Scientist: The target is thioredoxin: MCEYFKRRIYMLHVTKDNFNAEVVESKIPVVLDFWASWCGPCKMLAPVFEEISKEMPNVKFGKVDVDEEMELARQFGVSSIPMLAIIKDGKLIGTLVGYRPKAALAEAIKQYID

The starting binder is a nanobody: QVQLVESGGGLVQAGGSLRLSCAASGFKYGVAVVGWYRQAPGKQRELVAAINFLGETKYGDSVKGRFTISRGNAKNTVYLQMNSLSVEDTAVYYCARIDSISLSSVSASKMDYWGQGTQVTVSS

How does it sit, numbering each chain sequentially?

Colleague: All structures and outcomes here are computed predictions, plausible but unverified by measurement. The binder's CDR1 lies against target Gln75 and Phe76, while CDR2 covers Phe19 and hydrogen-bonds to Asn20. CDR3 reaches target Val23, Val24, Gly90 and Lys91.

Scientist: Binder Asp99, in CDR3, grazes target Lys91 and Leu92. How does D99Y fare against the parent, our best design so far?

Colleague: It fares far worse in the prediction, with no reliable pose. Such faint original contacts don't explain why.

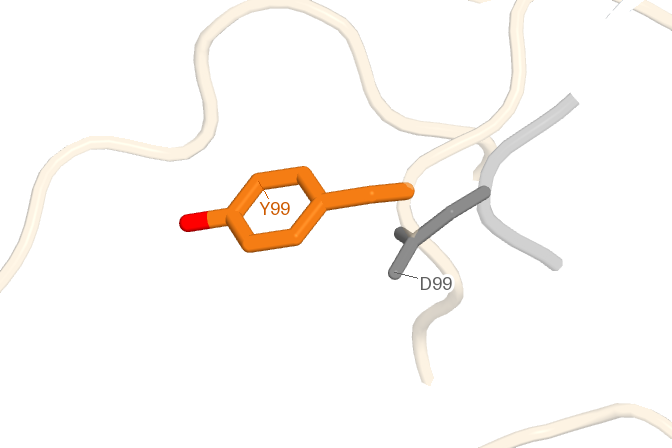
D99Y, with the old side chain gray and the new orange; target residues, otherwise blue, are too distant to appear. Dashes in these pictures mark polar contacts in a single prediction; the discussion ignores those that don't recur across predictions.

Scientist: Binder Phe53, in CDR2, rests on target Phe19, Gln75 and Phe76. True or false: the F53R mutant and the parent bind about equally?

Colleague: False; predicted binding is far worse, and the placement is uncertain. A charged arginine probably suits this aromatic patch poorly.

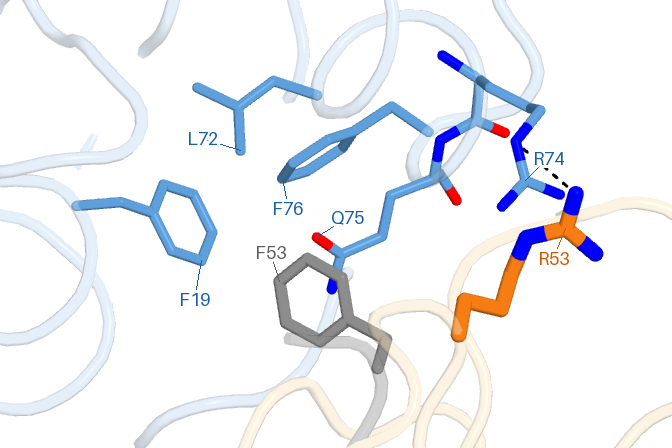
F53R beside target Phe19, Gln75 and Phe76.

Scientist: Binder Gly30, in CDR1, shares a backbone hydrogen bond with target Gln75. Is G30L, with D99S at the lightly touching Asp99, better, worse or the same?

Colleague: Worse, as modelled. Leu30 keeps that bond and contacts target Arg74 and Gln75, Ser99 bonds to target Leu92 through their backbones, and binder Tyr29 bonds to target Thr95. These added contacts leave the decline unexplained.

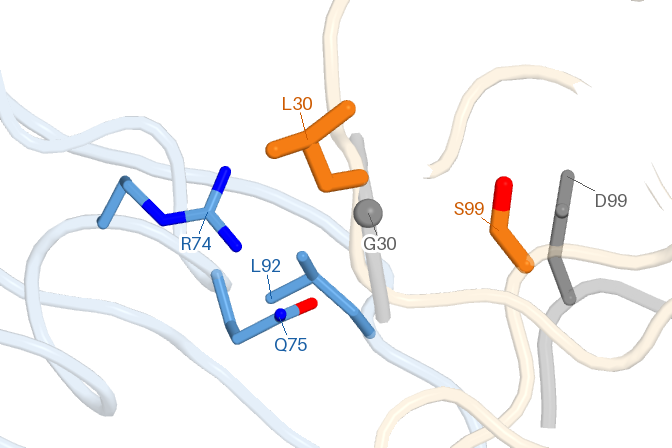
G30L and D99S with target Arg74, Gln75 and Leu92.

Scientist: Binder Val31 touches target Gln75 and Phe76, with a backbone bond to the former, and binder Leu54 touches target Phe19. How does V31D plus L54V look?

Colleague: Poor; predicted binding deteriorates sharply, with no settled pose. Burying aspartate's charge may be costly, but neither mutation is isolated.

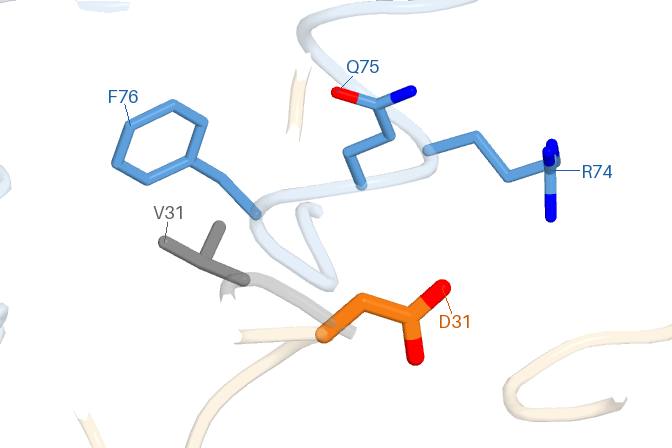
V31D near target Arg74, Gln75 and Phe76.

Scientist: Say we put G30N and V31S into the binder, where both old residues bond to target Gln75's backbone. Gain, loss or no real change?

Colleague: A large predicted loss, without a dependable placement. Losing valine's nonpolar contact could matter, as could losing glycine's flexibility.

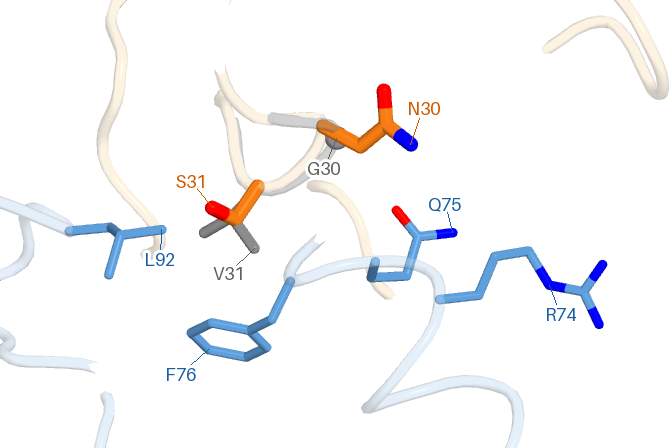
G30N and V31S with target Gln75, Phe76 and Leu92.

Scientist: Binder Ile101 lies against target Val23, Val24 and Gly90, sharing a backbone bond with Gly90. How does I101P fare, together with D99G at the peripheral Asp99?

Colleague: Far worse, computationally, and no clear pose emerges. Proline lacks a backbone hydrogen-bond donor and glycine loosens loops, so either might disturb CDR3.

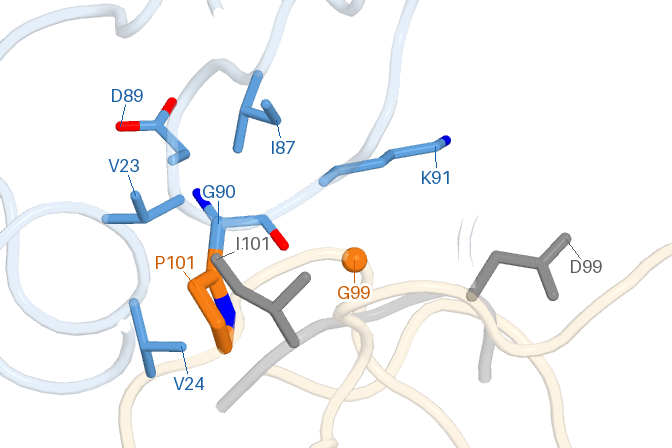
D99G and I101P with target Val23, Val24 and Gly90.

Scientist: I101H alone replaces that same isoleucine beside the target's valines. Claim: it binds about as well as the parent. True or false?

Colleague: False; it is predicted to bind far worse, with its position unresolved. Histidine's polar ring plausibly fits this greasy site badly.

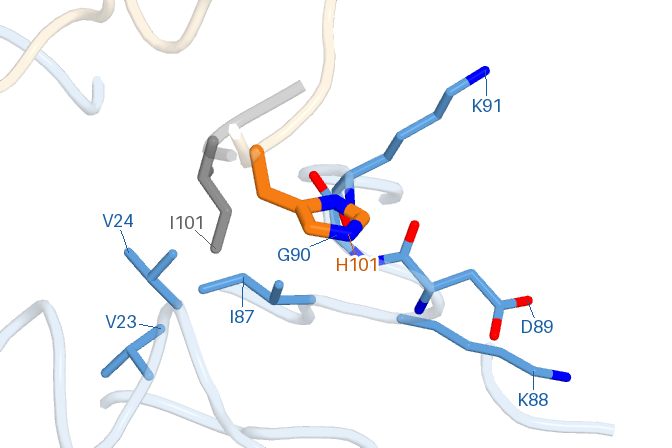
I101H, laid onto the parent's pose, near target Val23, Val24, Ile87 and Gly90.

Scientist: Binder Ser102 only brushes target Val24 and Gly90. Is S102V better, worse or the same?

Colleague: Worse, by prediction. Valine brushes the same residues, so the contacts offer no explanation.

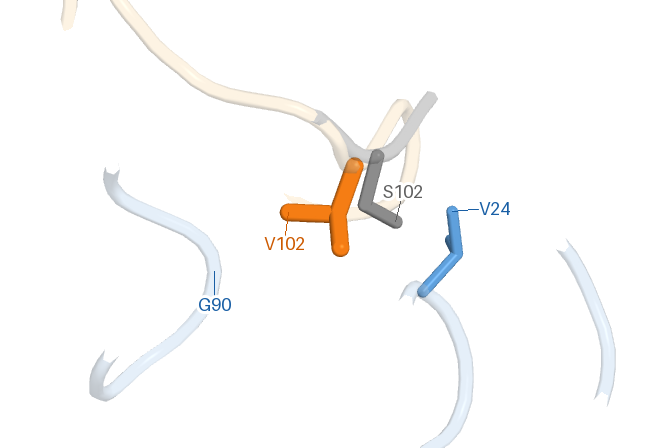
S102V beside target Val24 and Gly90.

Scientist: Back at binder Ile101, against target Val23, Val24 and Gly90, how does I101M look?

Colleague: Promising: predicted binding improves, and this becomes the parent. Met101 keeps target Val24 and the Gly90 bond, and trades Val23 for Phe19, Phe76 and Ile87. Its flexible, unbranched chain seems to reach further into the hydrophobic pocket.

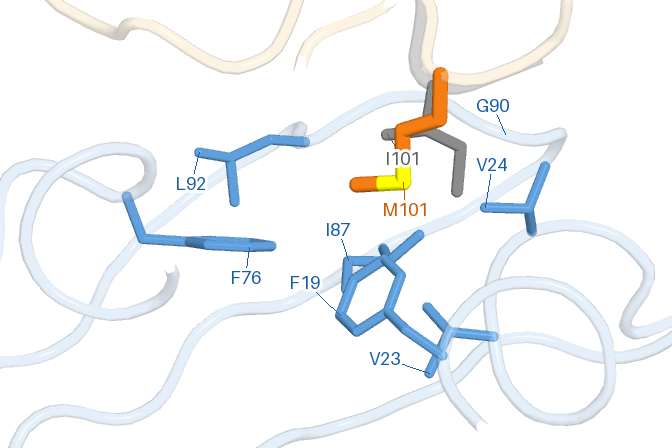
I101M among target Phe19, Val24, Phe76, Ile87 and Gly90.

Scientist: Binder Ser100 now skims target Gly90 and Lys91, while binder Ser104 has no lasting contact. Say we added S100R and S104R. Gain, loss or no real change?

Colleague: A predicted gain, and both carry forward. Arg100 bonds to target Asp89's backbone and leans on Lys91, while Arg104 forms a salt bridge with target Glu25. Elsewhere, binder Val31 gains target Leu92 and binder Met101 gains target Val23, though CDR1 loses its backbone bonds to Gln75 and binder Tyr29 leaves target Phe76. Positive charge may suit these acidic surroundings, but neither arginine can be credited alone.

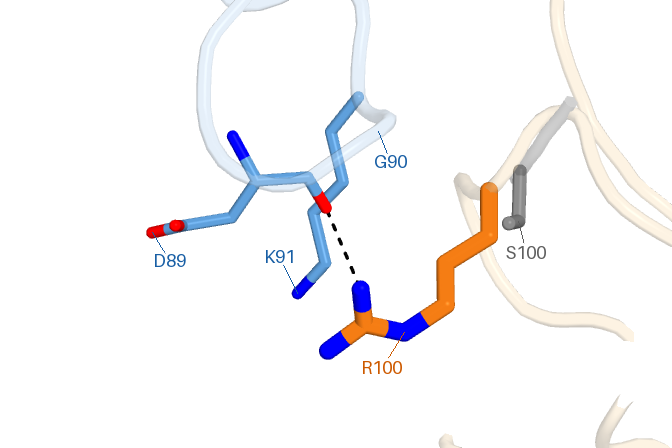
S100R with target Asp89, Gly90 and Lys91.

Scientist: Binder Met101 nestles among target Phe19, Val23, Val24, Ile87 and Gly90. How does M101Y fare?

Colleague: It is expected to fare far worse, with no trustworthy pose. The rigid ring is probably too bulky there.

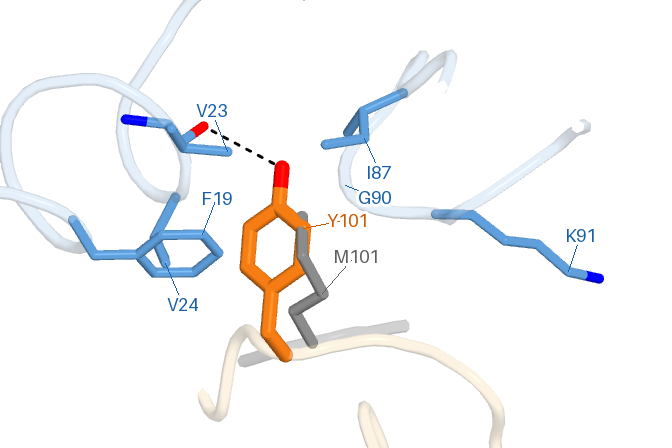
M101Y among target Phe19, Val23, Val24 and Ile87.

Scientist: Binder Tyr29 contacts target Leu92, Gly94 and Thr95, bonding to Thr95's backbone. True or false: Y29N leaves binding about equal?

Colleague: False; modelled binding is better, making this the parent. Asn29 sits against target Phe76 and Leu92. Binder Gly30 regains its bond to target Gln75, and framework Arg71 forms a salt bridge with target Glu71, although binder Phe53 loses target Phe76. The smaller residue may let CDR1 reseat.

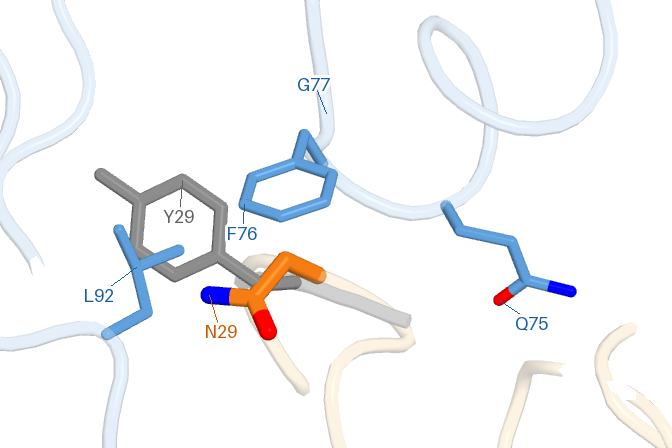
Y29N, with the old binder laid onto the new pose, near target Gln75, Phe76 and Leu92.

Scientist: Binder Met101 now touches target Phe76 along with the rest of its pocket. Is M101S better, worse or the same?

Colleague: Far worse in the model, which cannot place it reliably. Small, polar serine presumably leaves the pocket unfilled.

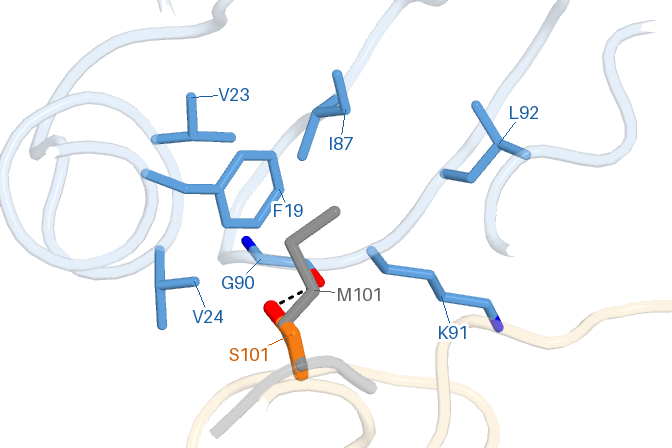
M101S with target Phe19, Val23, Val24 and Ile87.

Scientist: Binder Ile98 began against target Lys91 but has no persistent contact in this parent. How does I98A look?

Colleague: Unremarkable, with predicted binding about unchanged, so the parent stays. Alanine has no persistent contact either, suggesting this side chain now contributes little.

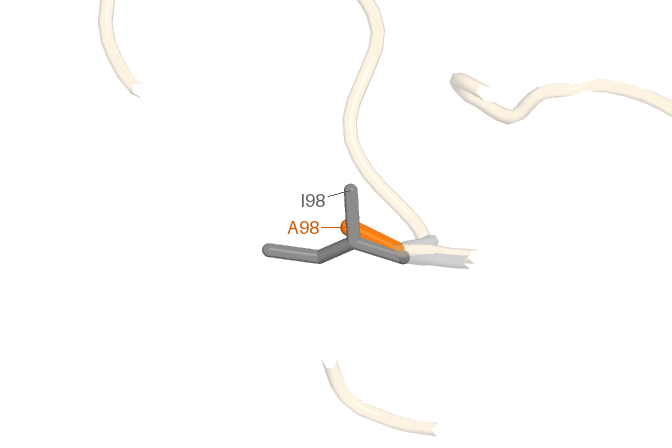
I98A, with no target residue near enough to draw.

Scientist: Binder Leu54 rests on target Phe19, and binder Asp99 grazes target Lys91. Say we made L54G and D99E. Gain, loss or no real change?

Colleague: A large computed loss. Gly54 loses its hold on the target, while Glu99 still grazes Lys91. Binder Phe53 regains target Phe76, but binder Asn29 leaves target Leu92 and the framework salt bridge disappears. Lost leucine packing is a plausible cause, though D99E may contribute.

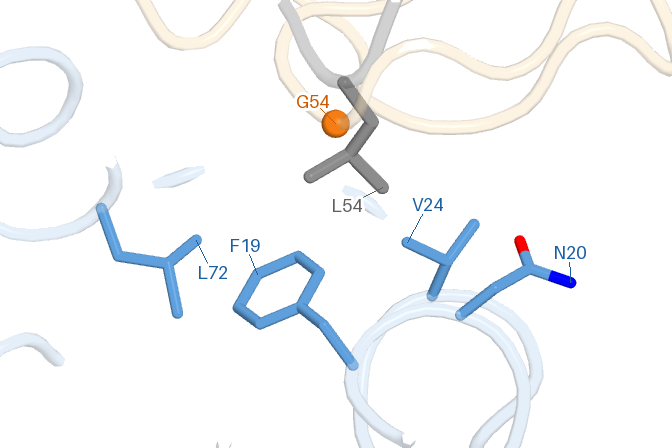
L54G near target Phe19, Asn20, Val24 and Leu72.

Scientist: Binder Arg104 pairs with target Glu25. How does the charge reversal R104E fare?

Colleague: About equally, by prediction, and the parent keeps arginine. Glu104 makes no stable contact, so that salt bridge appears dispensable.

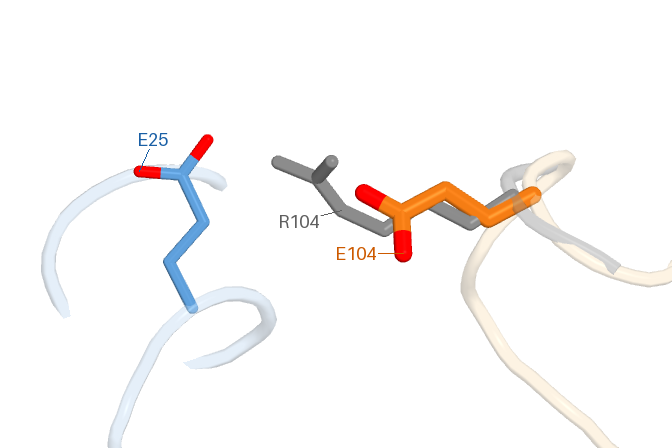
R104E with target Glu25.

Scientist: Binder Val31 touches target Phe76 and Leu92, and binder Leu54 touches target Phe19. Claim: V31T with L54Y binds like the parent. True or false?

Colleague: False; predicted binding is far worse. Thr31 keeps only Phe76, while binder Met101 picks up target Leu92. Tyr54 contacts target Phe19, Asn20 and Val24, hydrogen-bonding to Asn20 as binder Glu56 loses that bond. Polarity at 31 or bulk at 54 could be responsible.

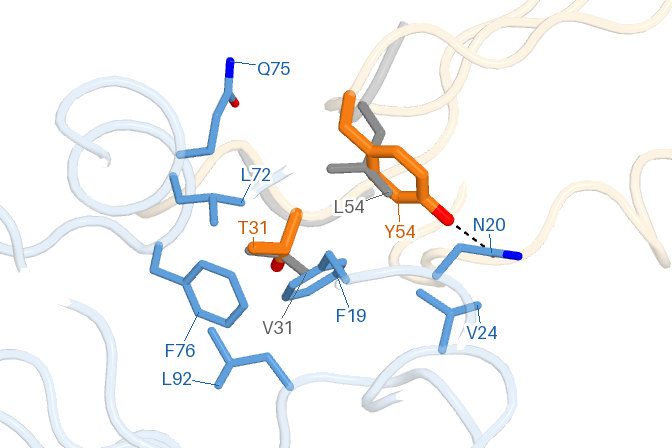
V31T and L54Y with target Phe19, Asn20, Phe76 and Leu92.

Scientist: Binder Phe53 lies on target Phe19 and Gln75, and binder Arg104 still pairs with target Glu25. Is F53Y plus R104V better, worse or the same?

Colleague: Far worse, as computed. Tyr53 keeps those neighbours, and Val104 loses the salt bridge. Binder Asp112 pairs with target Lys91, but binder Asn29 and Leu54 lose target Leu92 and Phe19, respectively. Since R104E is tolerated, I suspect tyrosine's hydroxyl, although this mutant doesn't isolate it.

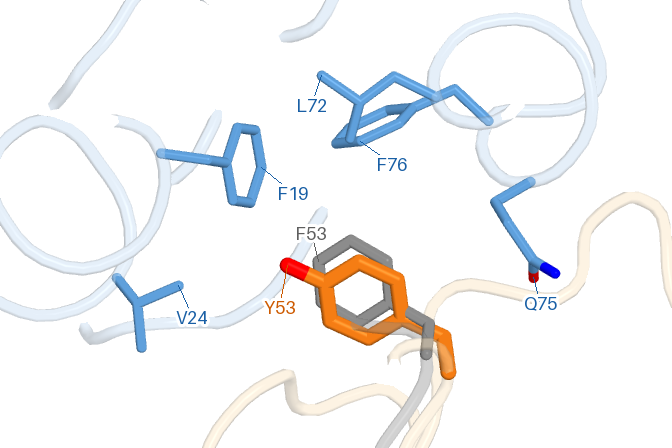
F53Y beside target Phe19, Gln75 and Phe76.

Scientist: In this parent, binder Arg100 only skims target Gly90 and Lys91. How does R100Y look?

Colleague: Unremarkable; predicted binding hardly moves, and the parent stays. Tyrosine lies more fully against both residues, but that extra contact apparently adds little.

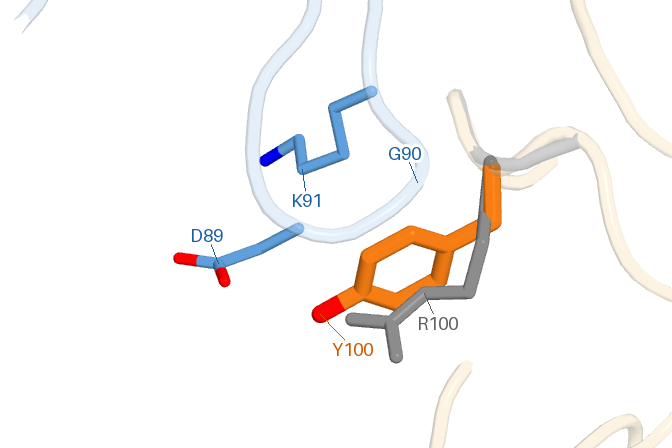
R100Y with target Asp89, Gly90 and Lys91.

Scientist: Which design is best overall?

Colleague: The one carrying Y29N, S100R, I101M and S104R, which has a confidently modelled interface and is predicted to bind far better than the start: QVQLVESGGGLVQAGGSLRLSCAASGFKNGVAVVGWYRQAPGKQRELVAAINFLGETKYGDSVKGRFTISRGNAKNTVYLQMNSLSVEDTAVYYCARIDRMSLRSVSASKMDYWGQGTQVTVSS

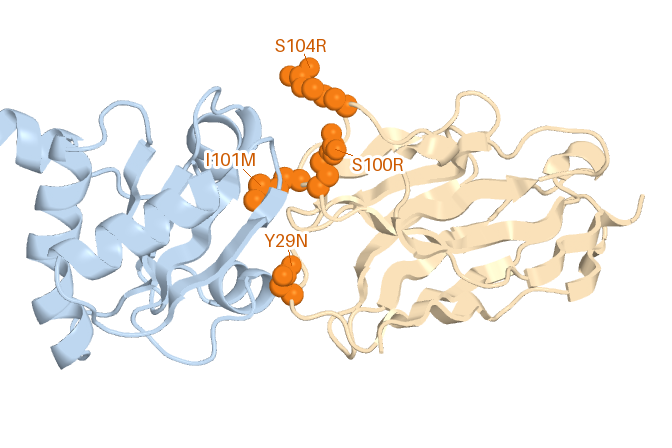
The final complex, with the target pale blue, the binder pale orange and the changed side chains as orange spheres.

Scientist: So what does this target want from a binder?

Colleague: The predictions favor well-fitted nonpolar side chains over target Phe19, Val23, Val24, Phe76 and Ile87. At binder position 101 they prefer methionine to isoleucine, with the backbone bonded to target Gly90, and strongly disfavor histidine, tyrosine and serine. They favor asparagine over tyrosine at binder position 29, and keeping Phe53 rather than placing arginine against the target's aromatic rings.

Binder Gly30, Val31, Leu54 and Asp99 also look worth keeping, though that evidence comes from paired mutations, and serine does better than valine at 102. The arginines at 100 and 104 help as a pair, yet each tolerates a replacement. Above all, the predictions favor preserving the hydrophobic core, avoiding added polarity or rigid bulk there even when it brings extra contacts.